# Fitting a minibinder to the sheet of P2 phage GpR

The target is GpR, tail completion protein R of P2, a phage of Gammaproteobacteria. The binding site centres on one strand of a beta sheet, together with the face of that sheet, nearby loops and part of a helix.

Target sequence: MSKLQQLTTFLKANLPDGVCNVEFSSVTDSIQFIPAQRDLGNDQYRMHIKQYDATIAWGRFPYRQVNPDYIGILIDAWLNENDDIDDIQLDLERPSMDVDLNESHQAVVIVTLQLAENVNMREDENGIIPMDGKRWTLCDPDVWIAQEADITGVHA

The binder has 65 residues and meets this site with its first strand and first helix.

Starting binder sequence: DKEIKIKTYEVMHTGDIKSPDSQAALEAFIKHLEKKRNGKAIAVTIEGYDEDTNTFILRLELELN

Predicted complex (target, then binder):
């Protein structure tokens, strides 16, 4: 799940019910790969950071019932809890919000920001990525949950 | 002769795509993207629908200046 998907899920879960019933669109744009190779241990390796432009839109935000400032606050709260890139300085575009009020007491709300994600791979004999005389696959962050069930020596 | 450049986007939209709320959100998003890219949207096509998340996957084509 991308950071954009995680963020929009977070916003939907935490905005008041009136906003949860309005529809919105999201998109990723302008993807860049920033060199950031790092040995992570446990047969894992970060190849690069994926940075992209993101847009989130509400077409009929009920601004008389819900203060649109909550959108900015929730985004910053999420960003504070999800800053997982601490070894490379990125100059990410901060969230910005454009609010256009209409005659029906609703607003068009557009939020733009840049997001960045670690792109990690793990050693895998059946992986499609050849590097350093080994085979690798993209990391699946959900795999560690299975290790609580005492999975050992398994090819992933 | 001027070469026409078209940039294609995949846009996710949750909910009934034909509702007034959905159309307003899509229009707002398209106008924002047209301004950001200095272009004109020439097509919006439904590529798919994910029933589990009630999400339409749209193909948006933008003709660049």
């Amino acid at each position: 799940m991308s950071k954009l998907q995680q963020l929009t899920t977070f916003l939907k879960a935490n905005l008041p019910d009136g906003v949860c019933n309005v529809e919105f669109s999201s998109v990723t744009d302008s993807i860049q790969f920033i060199p950031a190779q790092r040995d992570l241990g446990n047969d894992q390796y970060r190849m690069h950071i994926k940075q992209y432009d993101a847009t989130i839109a509400w077409g009929r935000f009920p601004y008389r019932q819900v203060n649109p400032d909550y959108i900015g606050i929730l985004i910053d709260a999420w960003l504070n809890e999800n800053d997982d890139i601490d070894d490379i300085q990125l100059d990410l575009e901060r969230p910005s919000m454009d609010v256009d009020l209409n005659e029906s007491h609703q607003a068009v709300v557009i939020v733009t920001l840049q997001l960045a994600e670690n792109v990690n791979m793990r050693e895998d004999e059946n992986g499609i990525i050849p590097m350093d005389g080994k085979r690798w696959t993209l990391c699946d962050p959900d795999v560690w949950i299975a290790q609580e069930a005492d999975i050992t020596g398994v090819h992933a | 002769d001027k070469e026409i450049k078209i940039k294609t986007y995949e846009v996710m939209h949750t909910g009934d795509i034909k509702s007034p709320d959905s159309q307003a959100a899509l229009e707002a998003f398209i106008k924002h993207l047209e301004k950001k890219r200095n272009g004109k949207a020439i097509a919006v096509t439904i590529e798919g629908y994910d029933e589990d998340t009630n999400t339409f996957i749209l193909r948006l084509e933008l003709e660049l200046n």

All structures and outcomes here are computed rather than measured, so real binding may differ. Each mutant carries one substitution in the binder and is compared with the parent sequence, meaning the best design up to that point.

## The binder's strand and the middle of its helix

The first mutant changes Met12 to Gln in the binder's strand. The methionine rests against the target's Gln5, while its backbone hydrogen-bonds to that of target Ser26. Were the binder to take on this substitution, the expected result would be essentially no change in binding. Glutamine gives up the Gln5 contact but keeps the backbone bond, which suggests that the strand pairing matters more than that bit of packing. Met12 stays.

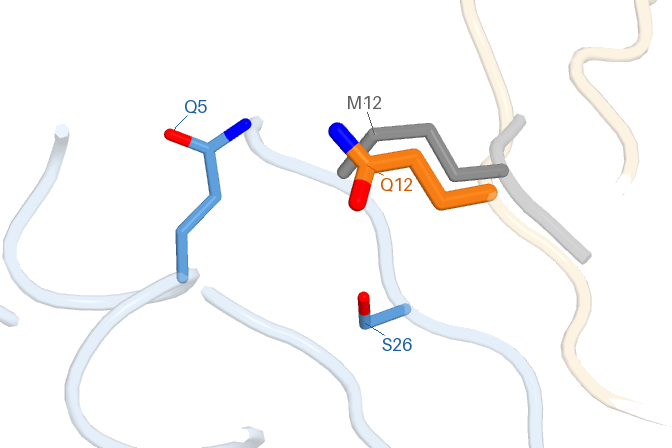
Met12 to Gln, with the old side chain in gray, the new one in orange, and target residues Gln5 and Ser26 in blue. Each close-up shows one of several predicted models, with close polar atoms joined by dashes; a bond that most other predictions lack is treated as absent in the text.

In the helix, Ala28 to Gln puts a longer, polar side chain where a methyl group meets the target's Val108. The substitution has no appreciable effect on predicted binding. Glutamine only grazes Val108, and although new contacts appear elsewhere, including hydrogen bonds from binder Thr14 to target Lys12 and Glu23, they bring no net advantage. The alanine is kept.

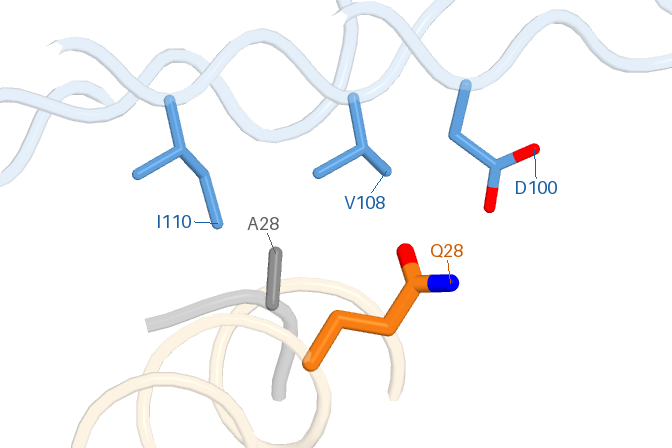
Ala28 to Gln, beside target Asp100, Val108 and Ile110.

One turn along, His32 to Tyr enlarges a ring that lies on the target's Ile110. Against the parent sequence, this mutant ties on predicted affinity. Tyrosine covers more of the sheet, reaching target Thr55 and Thr112 as well, but histidine apparently supplies what is useful here already, and it remains.

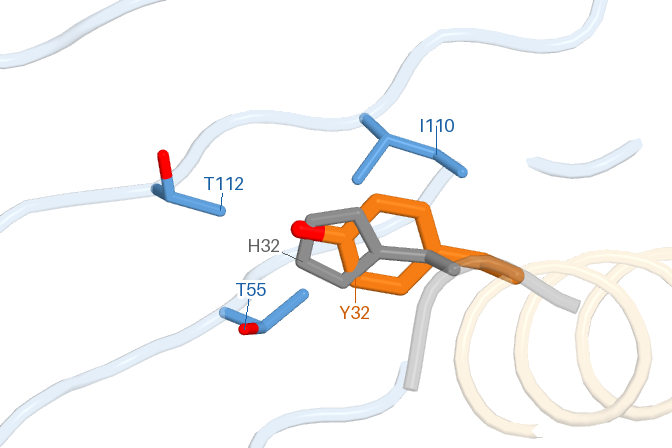
His32 to Tyr, with target Thr55, Ile110 and Thr112.

Back on the strand, Val11 to Ala trims a side chain that leans on the target's Val27. By the model's reckoning, the mutant is about as good a binder as the parent sequence. Alanine loses Val27 and just brushes target Ser26, so this small hydrophobic contact seems dispensable. With nothing gained, Val11 is retained.

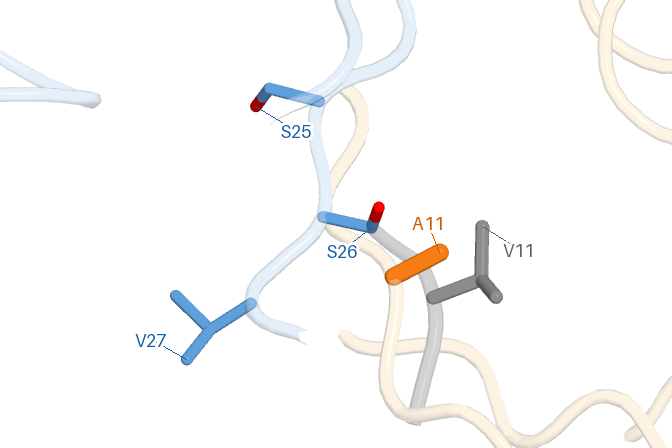
Val11 to Ala, opposite target Ser25, Ser26 and Val27.

## Where strand and helix flank the target's strand

Ala25 to Ser adds a hydroxyl to a helix residue that sits loosely among the target's Glu23, Ala57, Trp58 and Gly59. Against the target, the serine form is predicted to perform better than the parent sequence. It settles against Trp58 and hydrogen-bonds to the backbone of Gly59. The likely explanation is that serine is small enough for this recess yet reaches polar groups that a methyl cannot use. Ser25 joins the parent sequence.

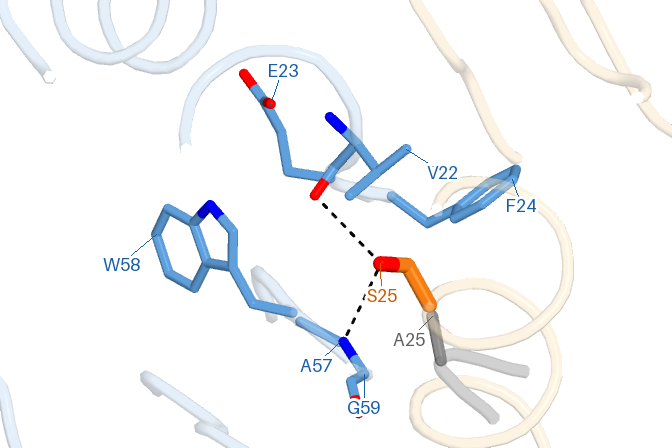
Ala25 to Ser, among target Val22, Glu23, Phe24, Ala57, Trp58 and Gly59.

Next comes His13 to Thr, in the strand, where the histidine now makes only glancing contact with the target's Glu23 and Phe24. With this substitution, modelled binding is about the same. Threonine touches Glu23 and hydrogen-bonds to it, and binder Ser25 also comes up against that glutamate. The added contacts do not translate into a gain, and the parent sequence is unchanged.

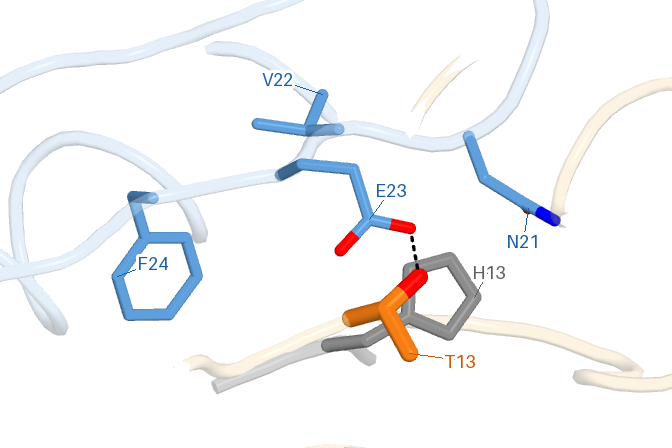
His13 to Thr, near target Asn21, Val22, Glu23 and Phe24.

Phe29 to Leu replaces an aromatic ring on the helix that presses on the target's Ser25, Ser26, Thr55 and Ala57. Were the binder to adopt leucine, the predicted result would be an improvement in binding. Leucine keeps all of those neighbours and adds target Val27. A smaller, more flexible hydrophobic group probably lets the helix sit more comfortably on the sheet than the rigid ring does. Leu29 is carried forward alongside binder Ser25.

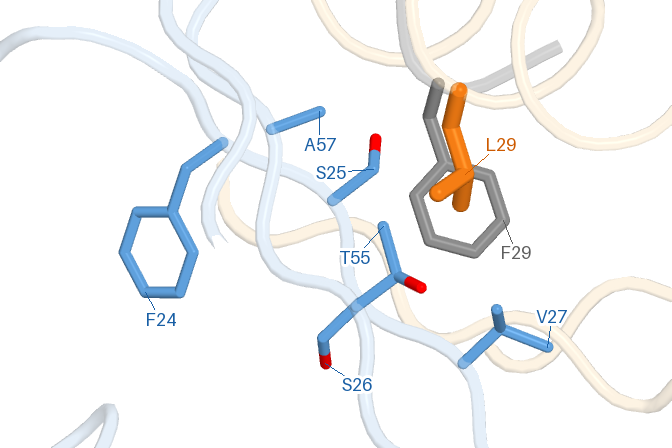
Phe29 to Leu, with target Phe24, Ser25, Ser26, Val27, Thr55 and Ala57.

Val11 to Ile adds one carbon to the strand residue that contacts the target's Val27. The substitution weakens predicted binding. Isoleucine lies against the same valine, so the contacts alone do not explain the loss. Since alanine is tolerated in an earlier parent sequence, this position may accept less bulk more readily than more. Valine stays.

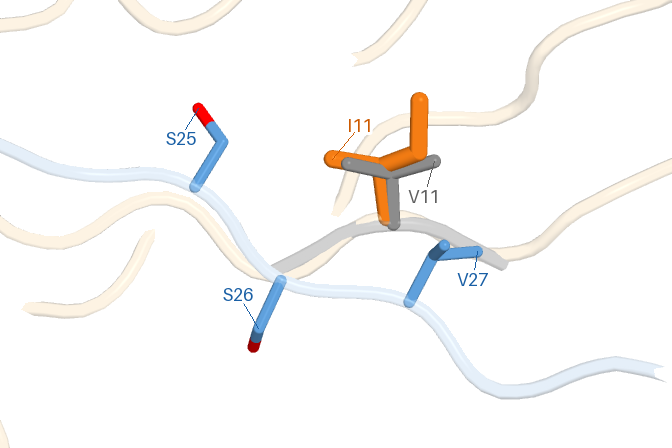
Val11 to Ile near target Ser25, Ser26 and Val27, with the old binder laid onto the new pose.

Ser25 to Lys brings a long, charged side chain to the helix. In the current parent sequence, the serine nestles against the target's Phe24 and Trp58 and hydrogen-bonds to the target's own Ser25. Against that parent, the mutant loses heavily on predicted affinity. Lysine forms a salt bridge with target Glu23 and touches Gly59, but the serine's contacts vanish, and binder Thr14, Ala24 and Leu29 each lose some packing. It seems too long for the space, whatever its charge offers, and is dropped.

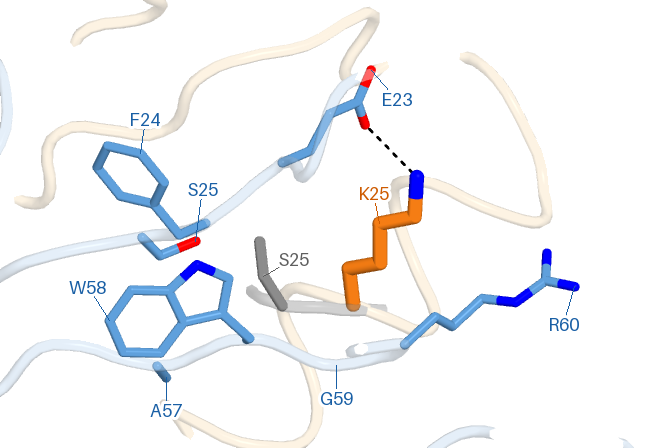
Binder Ser25 to Lys, among target Glu23, Phe24, Ser25 and Ala57 through Arg60.

Met12 to Ile introduces a branched side chain where methionine now reaches both Leu4 and Gln5 on the target's helix. By the model's reckoning, this mutant is a weaker binder than the parent sequence. Isoleucine keeps Gln5 and the backbone bond to target Ser26 but misses Leu4. Because glutamine sheds packing without penalty in the starting design, the trouble may lie in branching close to the backbone as much as in the lost contact. Methionine is kept.

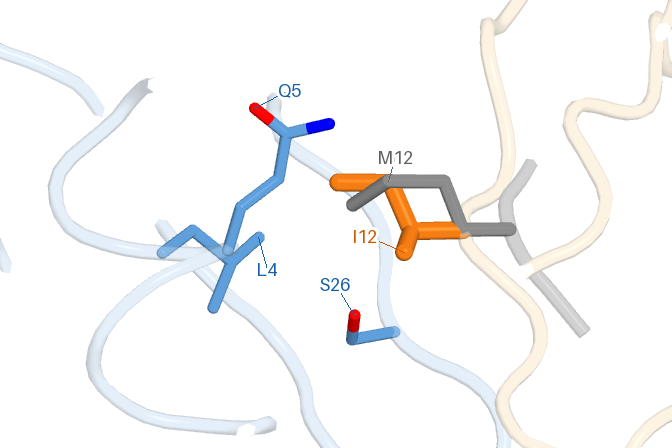
Met12 to Ile, with target Leu4, Gln5 and Ser26.

His13 to Thr returns, this time in a binder carrying Leu29. Here the histidine lies against the target's Glu23 and hydrogen-bonds to target Ser25. The threonine form is predicted to perform far better than the parent sequence. It keeps the Ser25 bond, and the gains appear next door: binder Thr14 hydrogen-bonds to target Glu23 and the backbone of Phe24, while the backbone of binder Gly15 also bonds to Glu23. Thr14 loses its contact with target Lys12, and binder Asp21 its salt bridge with target Arg60.

Threonine is compact and favors strands, so it plausibly lets this stretch pair more closely with the target. The substitution at position 29 is the only sequence difference from the earlier tie, which suggests that the benefit depends on how the helix sits. Thr13 enters the parent sequence.

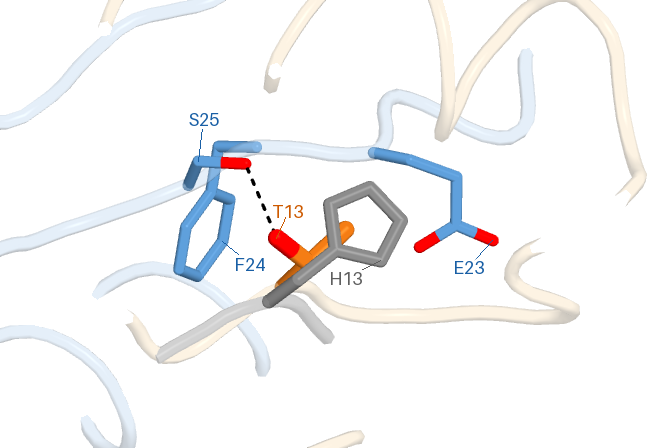
His13 to Thr, beside target Glu23, Phe24 and Ser25.

## Along the helix and across the sheet's face

Ala28 to Gly removes a methyl group that now only skims the target's Ala57, Trp58, Gly59, Val108 and Ile110. As for computed binding, it is essentially unaffected. Glycine remains in faint contact with Ala57, Val108 and Ile110. With glutamine also neutral, the side chain here appears to contribute little, and alanine stays.

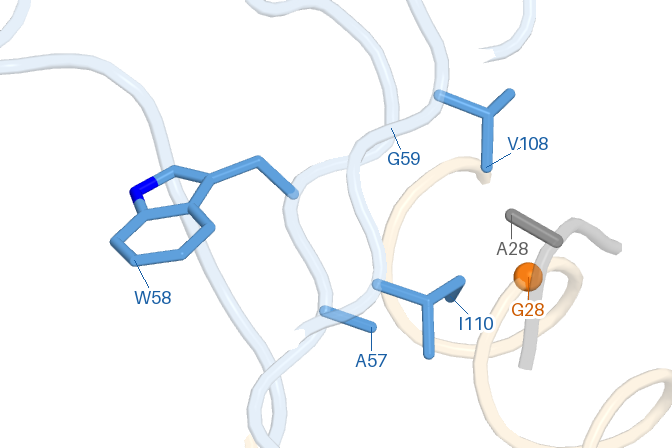
Ala28 to Gly, with target Ala57, Trp58, Gly59, Val108 and Ile110.

Ser25 to Tyr keeps a hydroxyl but mounts it on a large ring. The binder's serine touches target Phe24 and Trp58 and hydrogen-bonds to both the backbone and side chain of target Ser25. Were the binder to take on tyrosine, the expected result would be a large loss of binding. The ring makes plenty of contacts, with target Glu23, Ala57, Trp58 and Gly59, and hydrogen bonds form with target Ser25 and the Ala57 backbone. However, binder Thr14 loses its side-chain bonds to Glu23 and Phe24, and binder Lys7 its salt bridge with target Asp29. As with lysine, bulk here probably disturbs the rest of the interface, so serine remains.

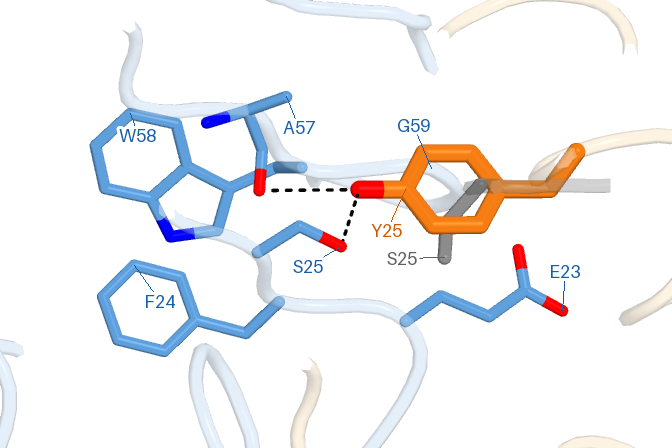
Binder Ser25 to Tyr among target Glu23 through Ser25 and Ala57 through Gly59, with the old binder overlaid on the new pose.

Near the end of the helix, Lys36 to Asp reverses a charge that forms salt bridges with the target's Asp29 and Asp53. The substitution has practically no effect on predicted binding. Both bridges disappear and the new aspartate sits near the like charge of Asp29, so the contacts do not account for the tie. Water may screen charges at this margin of the site. Lys36 is retained.

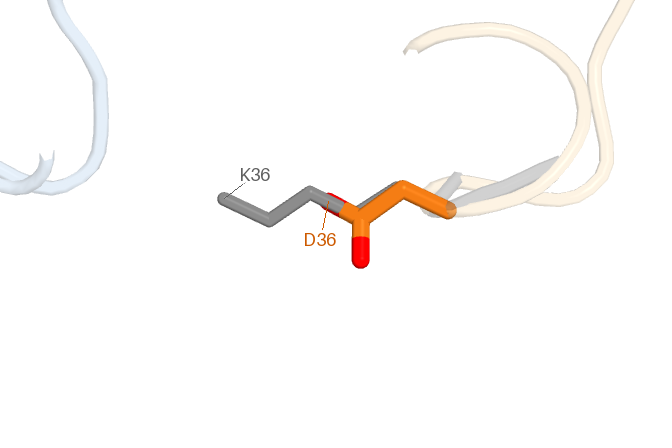
Lys36 to Asp, with the old binder laid onto the new pose and no target residue close enough to draw.

His32 to Phe puts a nonpolar ring where histidine now rests on the target's Thr55 and Ile110. Against the parent sequence, the mutant draws level on modelled affinity. Phenylalanine extends to target Thr112, just as tyrosine does, again without benefit. Any of these rings seems adequate, and histidine stays.

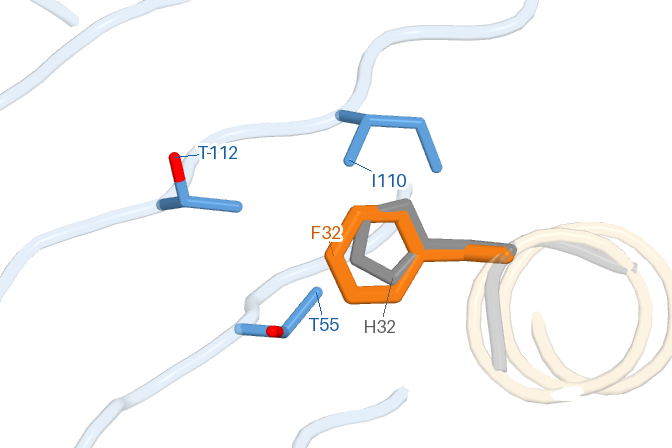
His32 to Phe near target Thr55, Ile110 and Thr112, with the old binder superimposed on the new pose.

Arg37 to Gln neutralizes a helix residue that makes a salt bridge with the target's Asp29 and a hydrogen bond with its Ser30. By the model's reckoning, the mutant binds about as well as the parent sequence. Glutamine scarcely reaches Asp29, while at the other end of the helix binder Asp21 trades a bond to the target's Glu23 backbone for a salt bridge with Arg60. Either such shifts compensate or the arginine contributes little. Arg37 is kept.

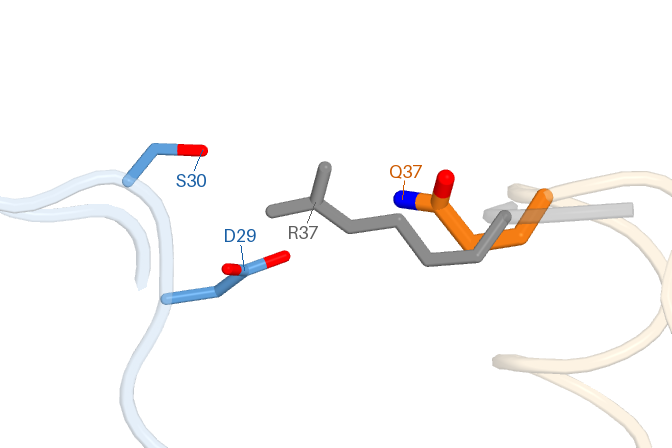
Arg37 to Gln, with target Asp29 and Ser30.

## Beside the target's loops

Ala24 to Glu adds a negative charge early in the helix, where alanine touches the target's Gly59 and Arg60. The glutamate form is expected to perform on a par with the parent sequence. It makes a salt bridge with Arg60 but no longer sits against Gly59. The attraction may only repay the cost of taking two charged groups partly out of water. Ala24 remains.

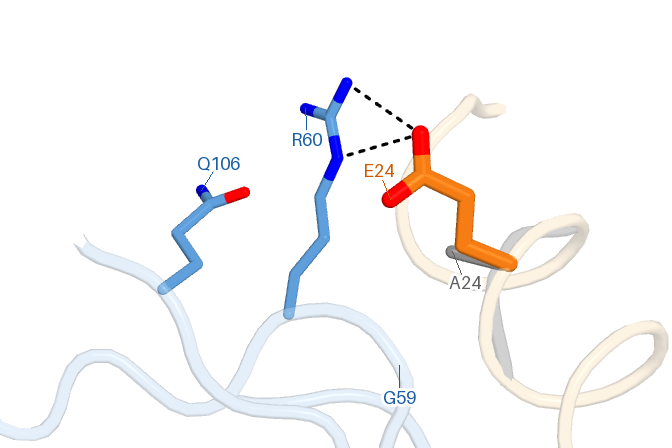
Ala24 to Glu, near target Gly59, Arg60 and Gln106.

Thr14 to Phe swaps a small polar strand residue for an aromatic one. The threonine lies against the target's Phe24, pairs with its backbone, and makes side-chain hydrogen bonds to that backbone and to target Glu23. With this substitution, predicted binding suffers badly. Phenylalanine keeps the backbone pairing and touches target Lys12 and Glu23, but the hydroxyl's bonds are gone, as are those from binder Gly15 and Asp21 to Glu23. Hydrophobic contact seems a poor replacement for this polar network, and threonine stays.

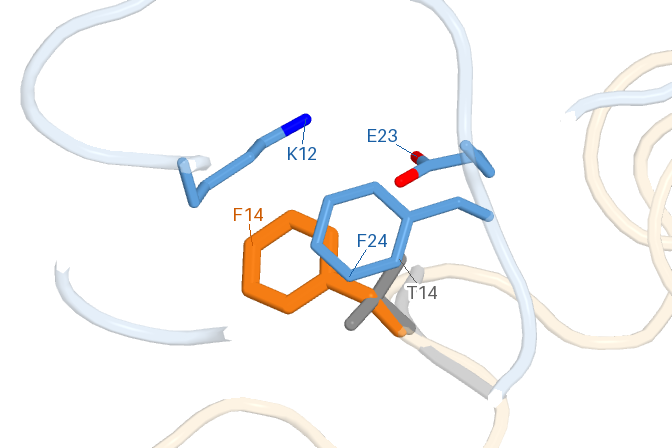
Thr14 to Phe beside target Lys12, Glu23 and Phe24, with the old binder laid onto the new pose.

Gly15 to His adds a side chain in the loop just past the strand, where the glycine backbone hydrogen-bonds to the target's Glu23. Were the binder to adopt histidine, the predicted result would be a steep loss of binding. Histidine leans on Glu23, but the backbone bond disappears, along with the bonds from binder Thr14 and Asp21 to the same residue. Glycine probably allows a close approach or a backbone shape that histidine cannot match, and it is retained.

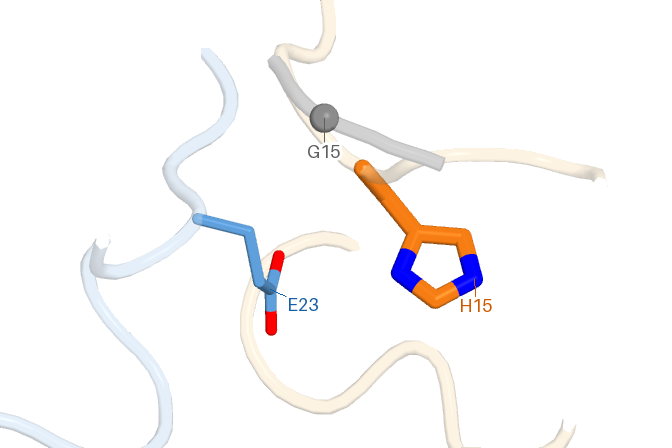
Gly15 to His, next to target Glu23.

## What GpR wants from a binder

The best design of the series combines His13 to Thr, Ala25 to Ser and Phe29 to Leu. It is predicted to bind far better than the starting design, and its interface is modelled with confidence.

Final binder sequence: DKEIKIKTYEVMTTGDIKSPDSQASLEALIKHLEKKRNGKAIAVTIEGYDEDTNTFILRLELELN

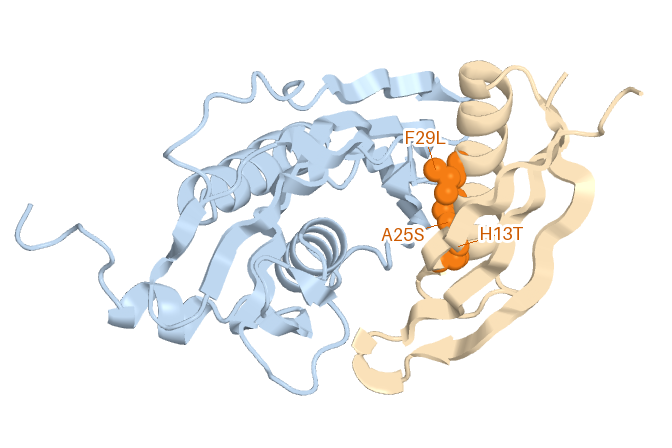
The whole final complex, with the target in pale blue, the binder in pale orange and the side chains that differ from the start as orange spheres.

The predictions favor a close, hydrogen-bonded fit around the target's Glu23 through Val27. On the binder's strand and the adjoining loop, that means backbone pairing at positions 12 and 14, threonines at 13 and 14, and glycine at 15. On the helix, it means a small polar serine at 25 and a medium-sized hydrophobic leucine at 29. These choices interact, since Thr13 shows its advantage only once Leu29 is present.

Binder positions 24, 28, 32, 36 and 37 are more forgiving. Wider ring contacts and an added salt bridge bring no predicted gain there, and removing either positive charge at the helix's end costs little. What the predictions disfavor is bulk at 14, 15 or 25 and, less severely, isoleucine at 11 or 12. Near the target's Glu23 and Phe24, they consistently prefer small residues that preserve the surrounding hydrogen bonds over large ones that make new contacts of their own.